# Designing a minibinder against an SgcJ/EcaC family oxidoreductase

Target, an SgcJ/EcaC family oxidoreductase from Kineosporia: MEQTVETLSAVASRMGRAWNDGDAAGFFADFAEDGKLVEFEGTIGQGRQALVQAQTPLFETVLKGSRLVDSSVEFAEIVQPGVGIVHHRAVLLMAGETDPLPTRYLSQLYVLHWRDERWQIVALHNSRVLSFRSIAQLDALAG

Starting binder, 68 residues: SPSDLTPLEYDALIDIAVYAQIADASGRYDKERVKVNKRYLESLSKRVTNPEASERIEFVLGVLDELL

Backbone model:
Amino acid sequence: MEQTVETLSAVASRMGRAWNDGDAAGFFADFAEDGKLVEFEGTIGQGRQALVQAQTPLFETVLKGSRLVDSSVEFAEIVQPGVGIVHHRAVLLMAGETDPLPTRYLSQLYVLHWRDERWQIVALHNSRVLSFRSIAQLDALAG
Amino acid sequence: SPSDLTPLEYDALIDIAVYAQIADASGRYDKERVKVNKRYLESLSKRVTNPEASERIEFVLGVLDELL
């Protein structure tokens, strides 16, 4: 594997595929051993193995059959030797959904370190893309 | 998606489920936040009649109870 923008971008693609396969171990495979995930509302998980343990029952329950669609790397950049950032967008669809709710648009920032001849995620921040328009759309749906 | 839940309630259930699993796996959490999340899901449970929604709520409540 090479330290390039292409291999950096591929991290996001692998994670999306693993989610769609319901593969918790694969989803976190590129995390550093002590990597951090910041979820919605600021909840922080730390450690690849702890994150796999947390995700596994979610893929069996509330996230079963969910899919990440419309994945896009907005940018990927090697900001200095051995340090990369990726900004990734995706849309989360729950099982049986054909159209996303306004709360399902994801904006994700990855910070990666090149170690052991691979990109490793040291931090991932997962956010919703929300605006006053999104709030108005949710209000209309609750109606 | 569970038919008894509003879109915001459904996303809250998902978010609390994620919180509960991360808290359980890490051992790092605030018991007061656990209680707040538990109270919210208990209020949903009182109203919800859809079997799938009830099952998901009860599963997450079970995880939260183990943290208390």

The binder's first helix lies across the site. Its early turns meet target M94, L101 and L138, its middle faces charged target E39, E41, R104 and R128, and its far end reaches a largely nonpolar patch formed by target A54, P57 and L58. Helix 2 contacts target E41 and T43, and helix 3 meets target T61 and V62.

All structures and binding outcomes here are computed predictions, not measurements. Each trial mutates the parent sequence, the best design so far, and is compared with it.

## Trial 1: D15T

D15T, in helix 1, sharply reduces predicted binding. The aspartate sits near the like charge of target E41 but forms a salt bridge with target R128. Threonine touches target F40 and E41 and loses that bridge, while binder R33 loses its hydrogen bond to target T43. The attraction apparently outweighs the repulsion.

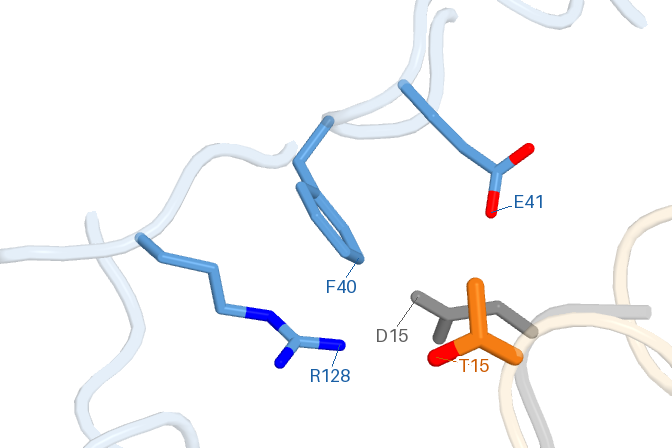
D15T beside target F40, E41 and R128, with the old side chain gray, the new one orange and target residues blue. In every panel, a dashed line is a polar contact in that particular model; the discussion ignores those that don't recur across predictions.

## Trial 2: P7F

P7F is expected to hurt binding badly. Proline rests against target L101 near the start of helix 1. The variant cannot be placed reliably on the target, so crowding by the larger ring is only a possible explanation.

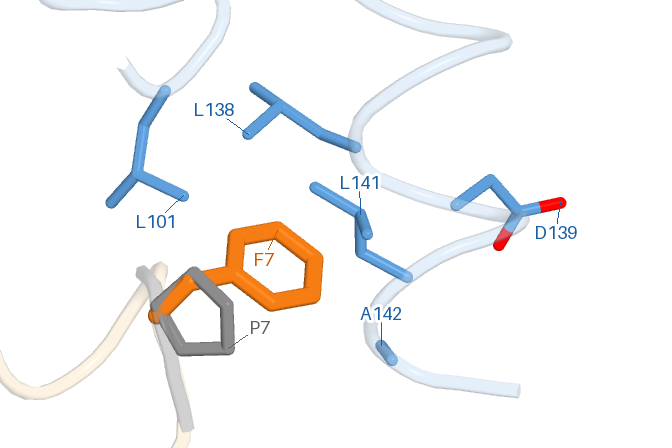
P7F overlaid on the parent's pose, near target L101, L138 and L141.

## Trial 3: Q21N

With Q21N, predicted affinity falls steeply. Glutamine in helix 1 spans target A54, P57 and L58, whereas the shorter asparagine misses P57. Binder R33 also loses its hydrogen bond to target T43. Reach may matter on this patch.

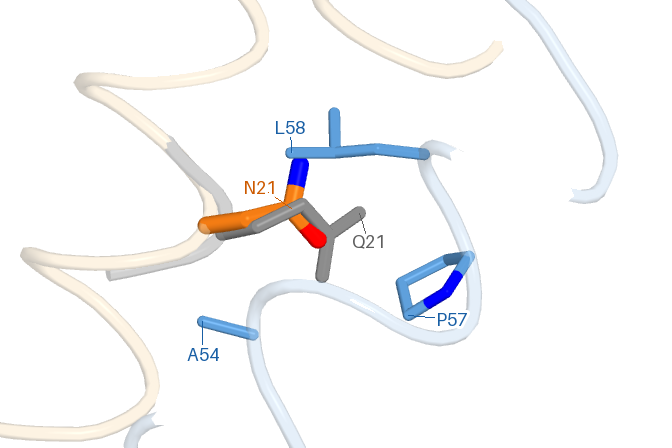
Q21N with target A54, P57 and L58.

## Trial 4: Q21K

Q21K scores far below the parent sequence. Lysine preserves glutamine's contacts, though binder A25 loses target Q53. Length alone is therefore insufficient, and a charge beside this nonpolar surface is probably costly.

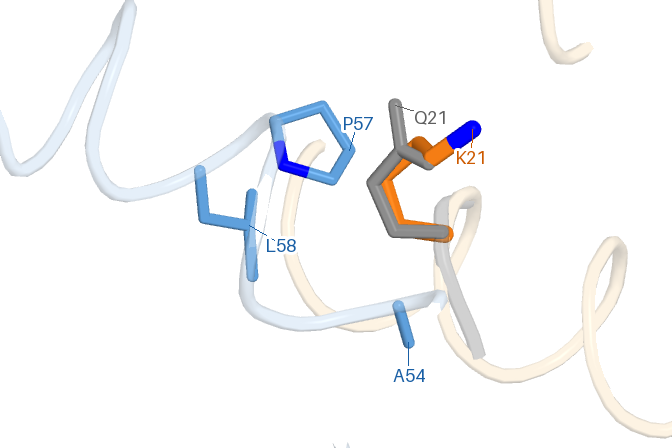
Q21K with target A54, P57 and L58.

## Trial 5: R56N

R56N, in helix 3, is predicted to strengthen binding. Both side chains touch target V62, and binder F59 now reaches target P57. Removing a long, charged residue beside valine may help, though the contacts say little. R56N enters the parent sequence.

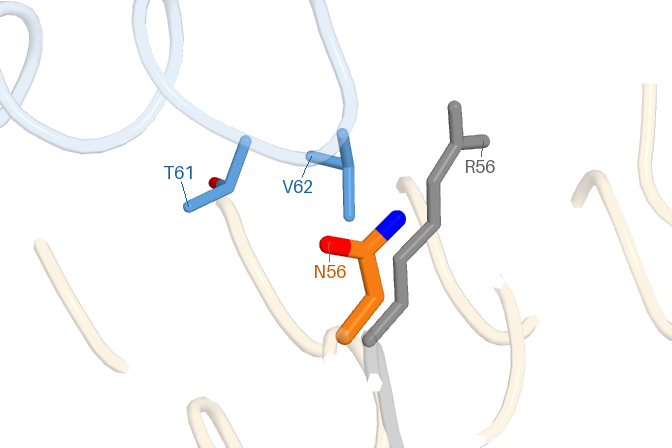
R56N near target T61 and V62.

## Trial 6: D11E, Q21F, I22L, R28I

Together, D11E, Q21F, I22L and R28I improve predicted binding. The longer E11 keeps aspartate's hydrogen bond to target T103 and salt bridge to R104, and adds a bridge to R128. F21 lays a nonpolar ring over target A54, P57 and L58.

L22 extends from target E39 and T43 to L37 and A54. In the following loop, I28 settles against target I44, which arginine only grazed. No mutation can be credited individually, and all four are carried forward.

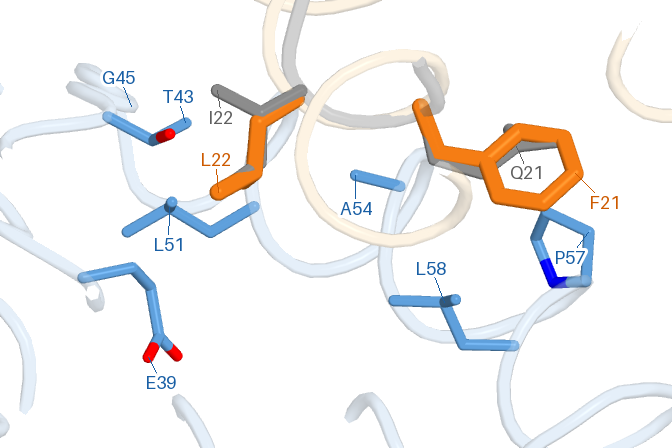
I22L and Q21F among target E39, T43, A54, P57 and L58.

## Trial 7: E11V, D15T, A17K, F59N

Combining E11V, D15T, A17K and F59N greatly reduces predicted binding, and the modeled complex is too uncertain to interpret. The mutations remove both acids that pair with target R128, add a charge where A17 meets target V62, and replace the ring beside target T61. D15T has already proved costly alone.

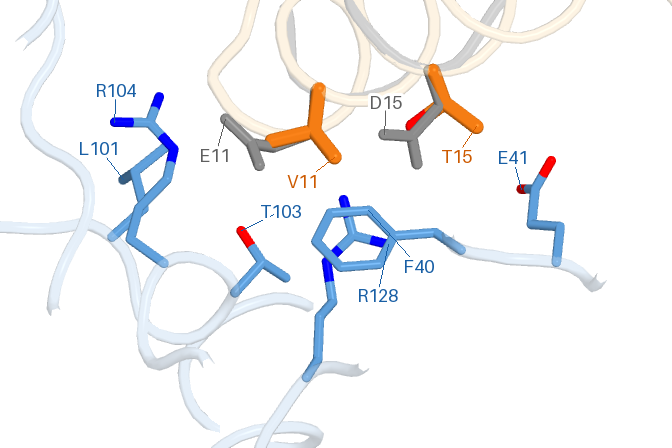
E11V and D15T overlaid on the parent's pose, near target E41, T103, R104 and R128.

## Trial 8: F59I

Predicted affinity rises with F59I. Isoleucine keeps phenylalanine's contact with target T61, which binder N56 now also touches. The smaller side chain may let helix 3 sit more snugly. F59I joins the parent sequence.

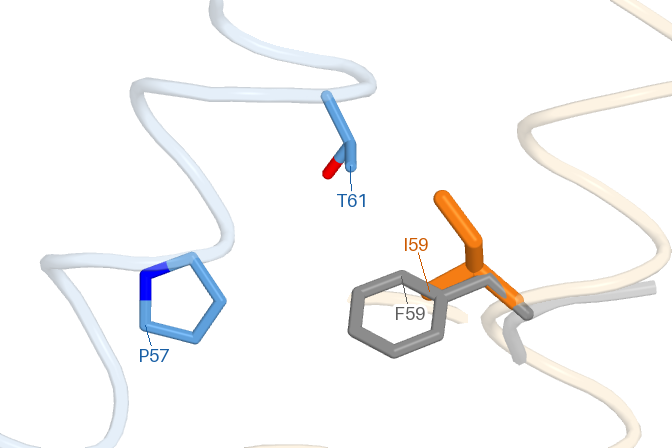
F59I beside target P57 and T61.

## Trial 9: E11Q, A17G, V18L, Y19R

The set E11Q, A17G, V18L and Y19R is predicted to weaken binding considerably. Neutral Q11 hydrogen-bonds to target T103 and R104 but cannot form salt bridges. G17 only brushes target V62, and L18 loses valine's contact with target L58. R19 gains a salt bridge to target E41, which apparently cannot offset these losses.

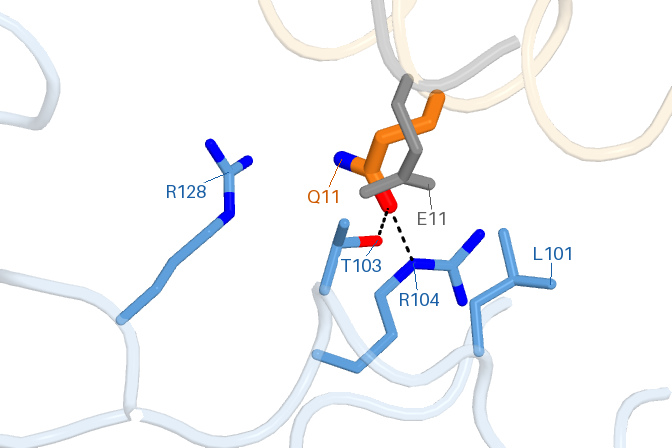
E11Q with target L101, T103, R104 and R128.

## Trial 10: S1Y

S1Y leaves predicted binding essentially unchanged. The terminal serine skims target E97, and tyrosine adds only glancing contact with target L101 and L141. The position seems peripheral, and serine stays.

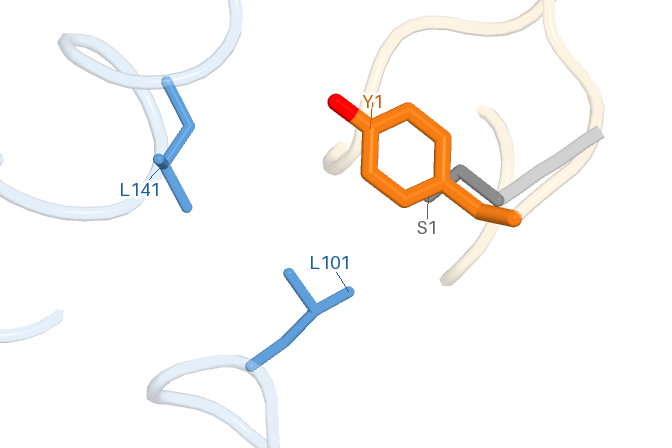
S1Y near target L101 and L141.

## Trial 11: I14V, D15K, A17T, R33Y

Predicted affinity drops sharply with I14V, D15K, A17T and R33Y. V14 still meets target V62 and M94, and T17 adds contact with target L58. K15 pairs with target E41 in place of R128. Y33 hydrogen-bonds to target E41 but loses arginine's salt bridge there and its bond to target T43. The disrupted polar network is a plausible cause, though no mutation is isolated.

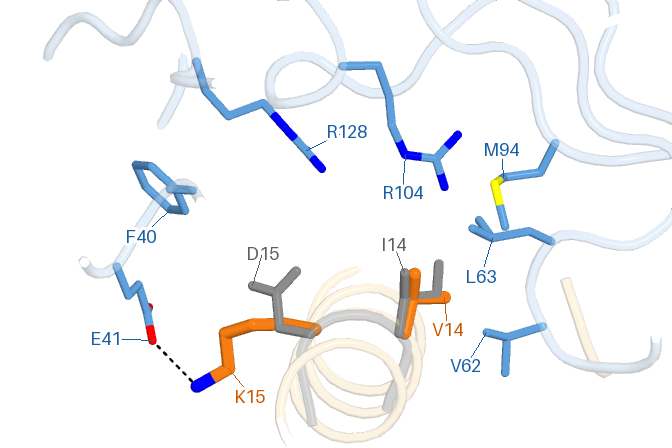
I14V and D15K among target E41, V62, M94 and R128.

## Trial 12: L22I

L22I scores about level with the parent sequence. Restoring isoleucine keeps contact with target T43 but gives up L37, E39 and A54. Leucine stays, although its wider reach probably contributed little in trial 6.

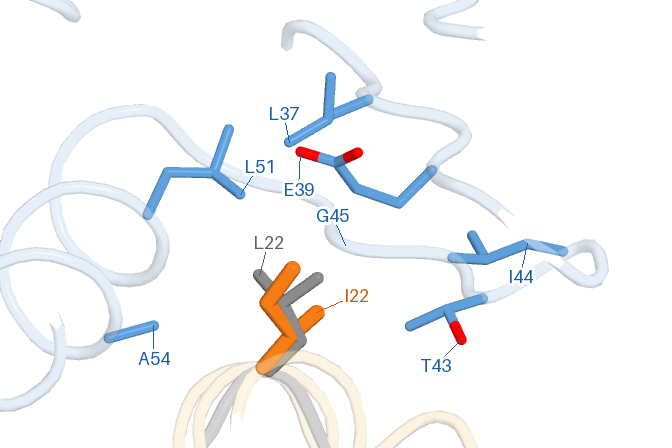
L22I with target L37, E39, T43 and A54.

## Trial 13: P7R, V18S, F21L, I28M

P7R, V18S, F21L and I28M together are expected to hurt binding severely. R7 gains a salt bridge to target E97 and a hydrogen bond to the target's D99 backbone, but loses L141. Small, polar S18 leaves target E39 and scarcely reaches L58. L21 and M28 preserve their predecessors' contacts. Lost nonpolar packing may outweigh the new polar bonds.

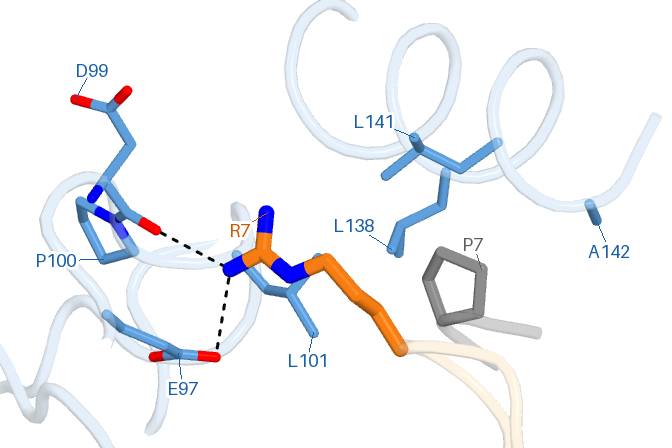
P7R near target E97, D99, L101 and L141.

## Trial 14: P7D, L8M, E11I, L22F

Predicted binding is reduced by P7D, L8M, E11I and L22F. M8 spreads from target L138 to Q137 and L141, and F22 adds target G45 and L51. However, D7 loses target L141, and I11 gives up glutamate's hydrogen bond and salt bridges. The broader packing apparently does not compensate.

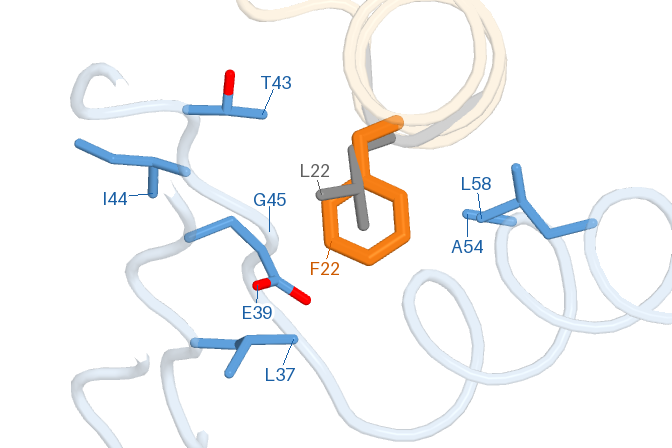
L22F among target L37, E39, T43, G45 and A54.

## Trial 15: A25L

A25L, late in helix 1, lowers predicted affinity. Leucine meets target A50, Q53 and A54 just as alanine does, while binder L22 loses target A54. The added bulk may hold the helix away.

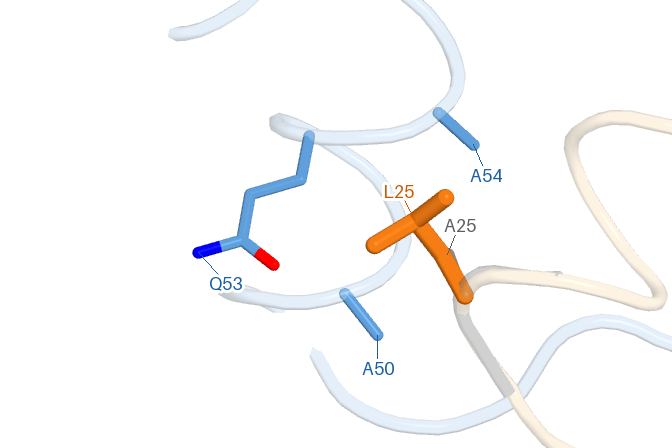
A25L facing target A50, Q53 and A54.

## Trial 16: A17I

A17I is predicted to weaken binding greatly. Isoleucine still touches target V62, but binder Y10 loses target M94, binder I14 loses target V62, and binder N56 loses target T61. A branched side chain probably wedges this close junction apart.

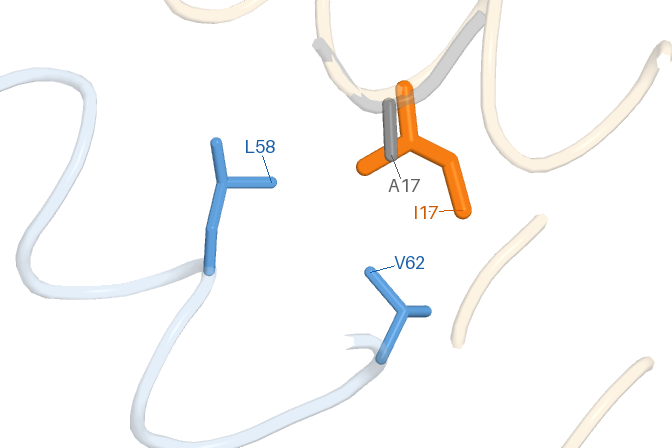
A17I beside target L58 and V62.

## What this target wants

The best design, from trial 8, carries D11E, Q21F, I22L, R28I, R56N and F59I. It scores far above the starting binder, and its interface is modeled with confidence.

Final binder: SPSDLTPLEYEALIDIAVYAFLADASGIYDKERVKVNKRYLESLSKRVTNPEASENIEIVLGVLDELL

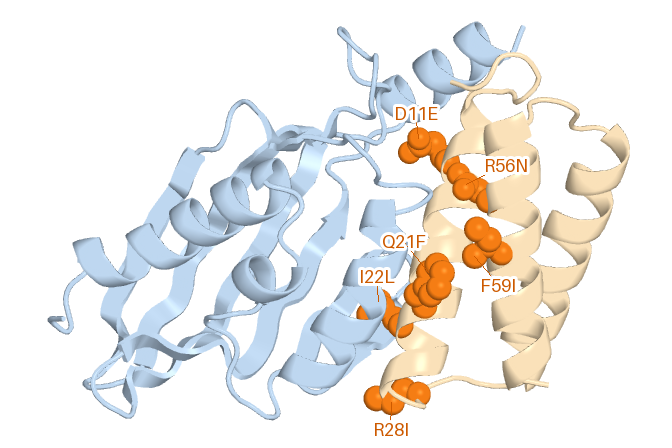
The final complex, with the target pale blue, the binder pale orange and side chains changed from the start as orange spheres.

The predictions favor a charged center: binder E11 and D15 facing target R104 and R128, and binder R33 pairing with target E41. Only D15 is tested alone, but every variant removing one of these charges scores lower.

Around that center, they favor nonpolar packing: binder P7 against target L101, I14 against M94 and V62, V18 against L58, F21 over the A54, P57 and L58 patch, and I28 against I44. Binder position 22 accepts leucine or isoleucine. Beside target T61 and V62, the smaller binder residues N56 and I59 are preferred.

The predictions argue against enlarging binder A17 or A25, placing phenylalanine at position 7, using asparagine or lysine at position 21, and trading the central salt bridges for extra contacts elsewhere.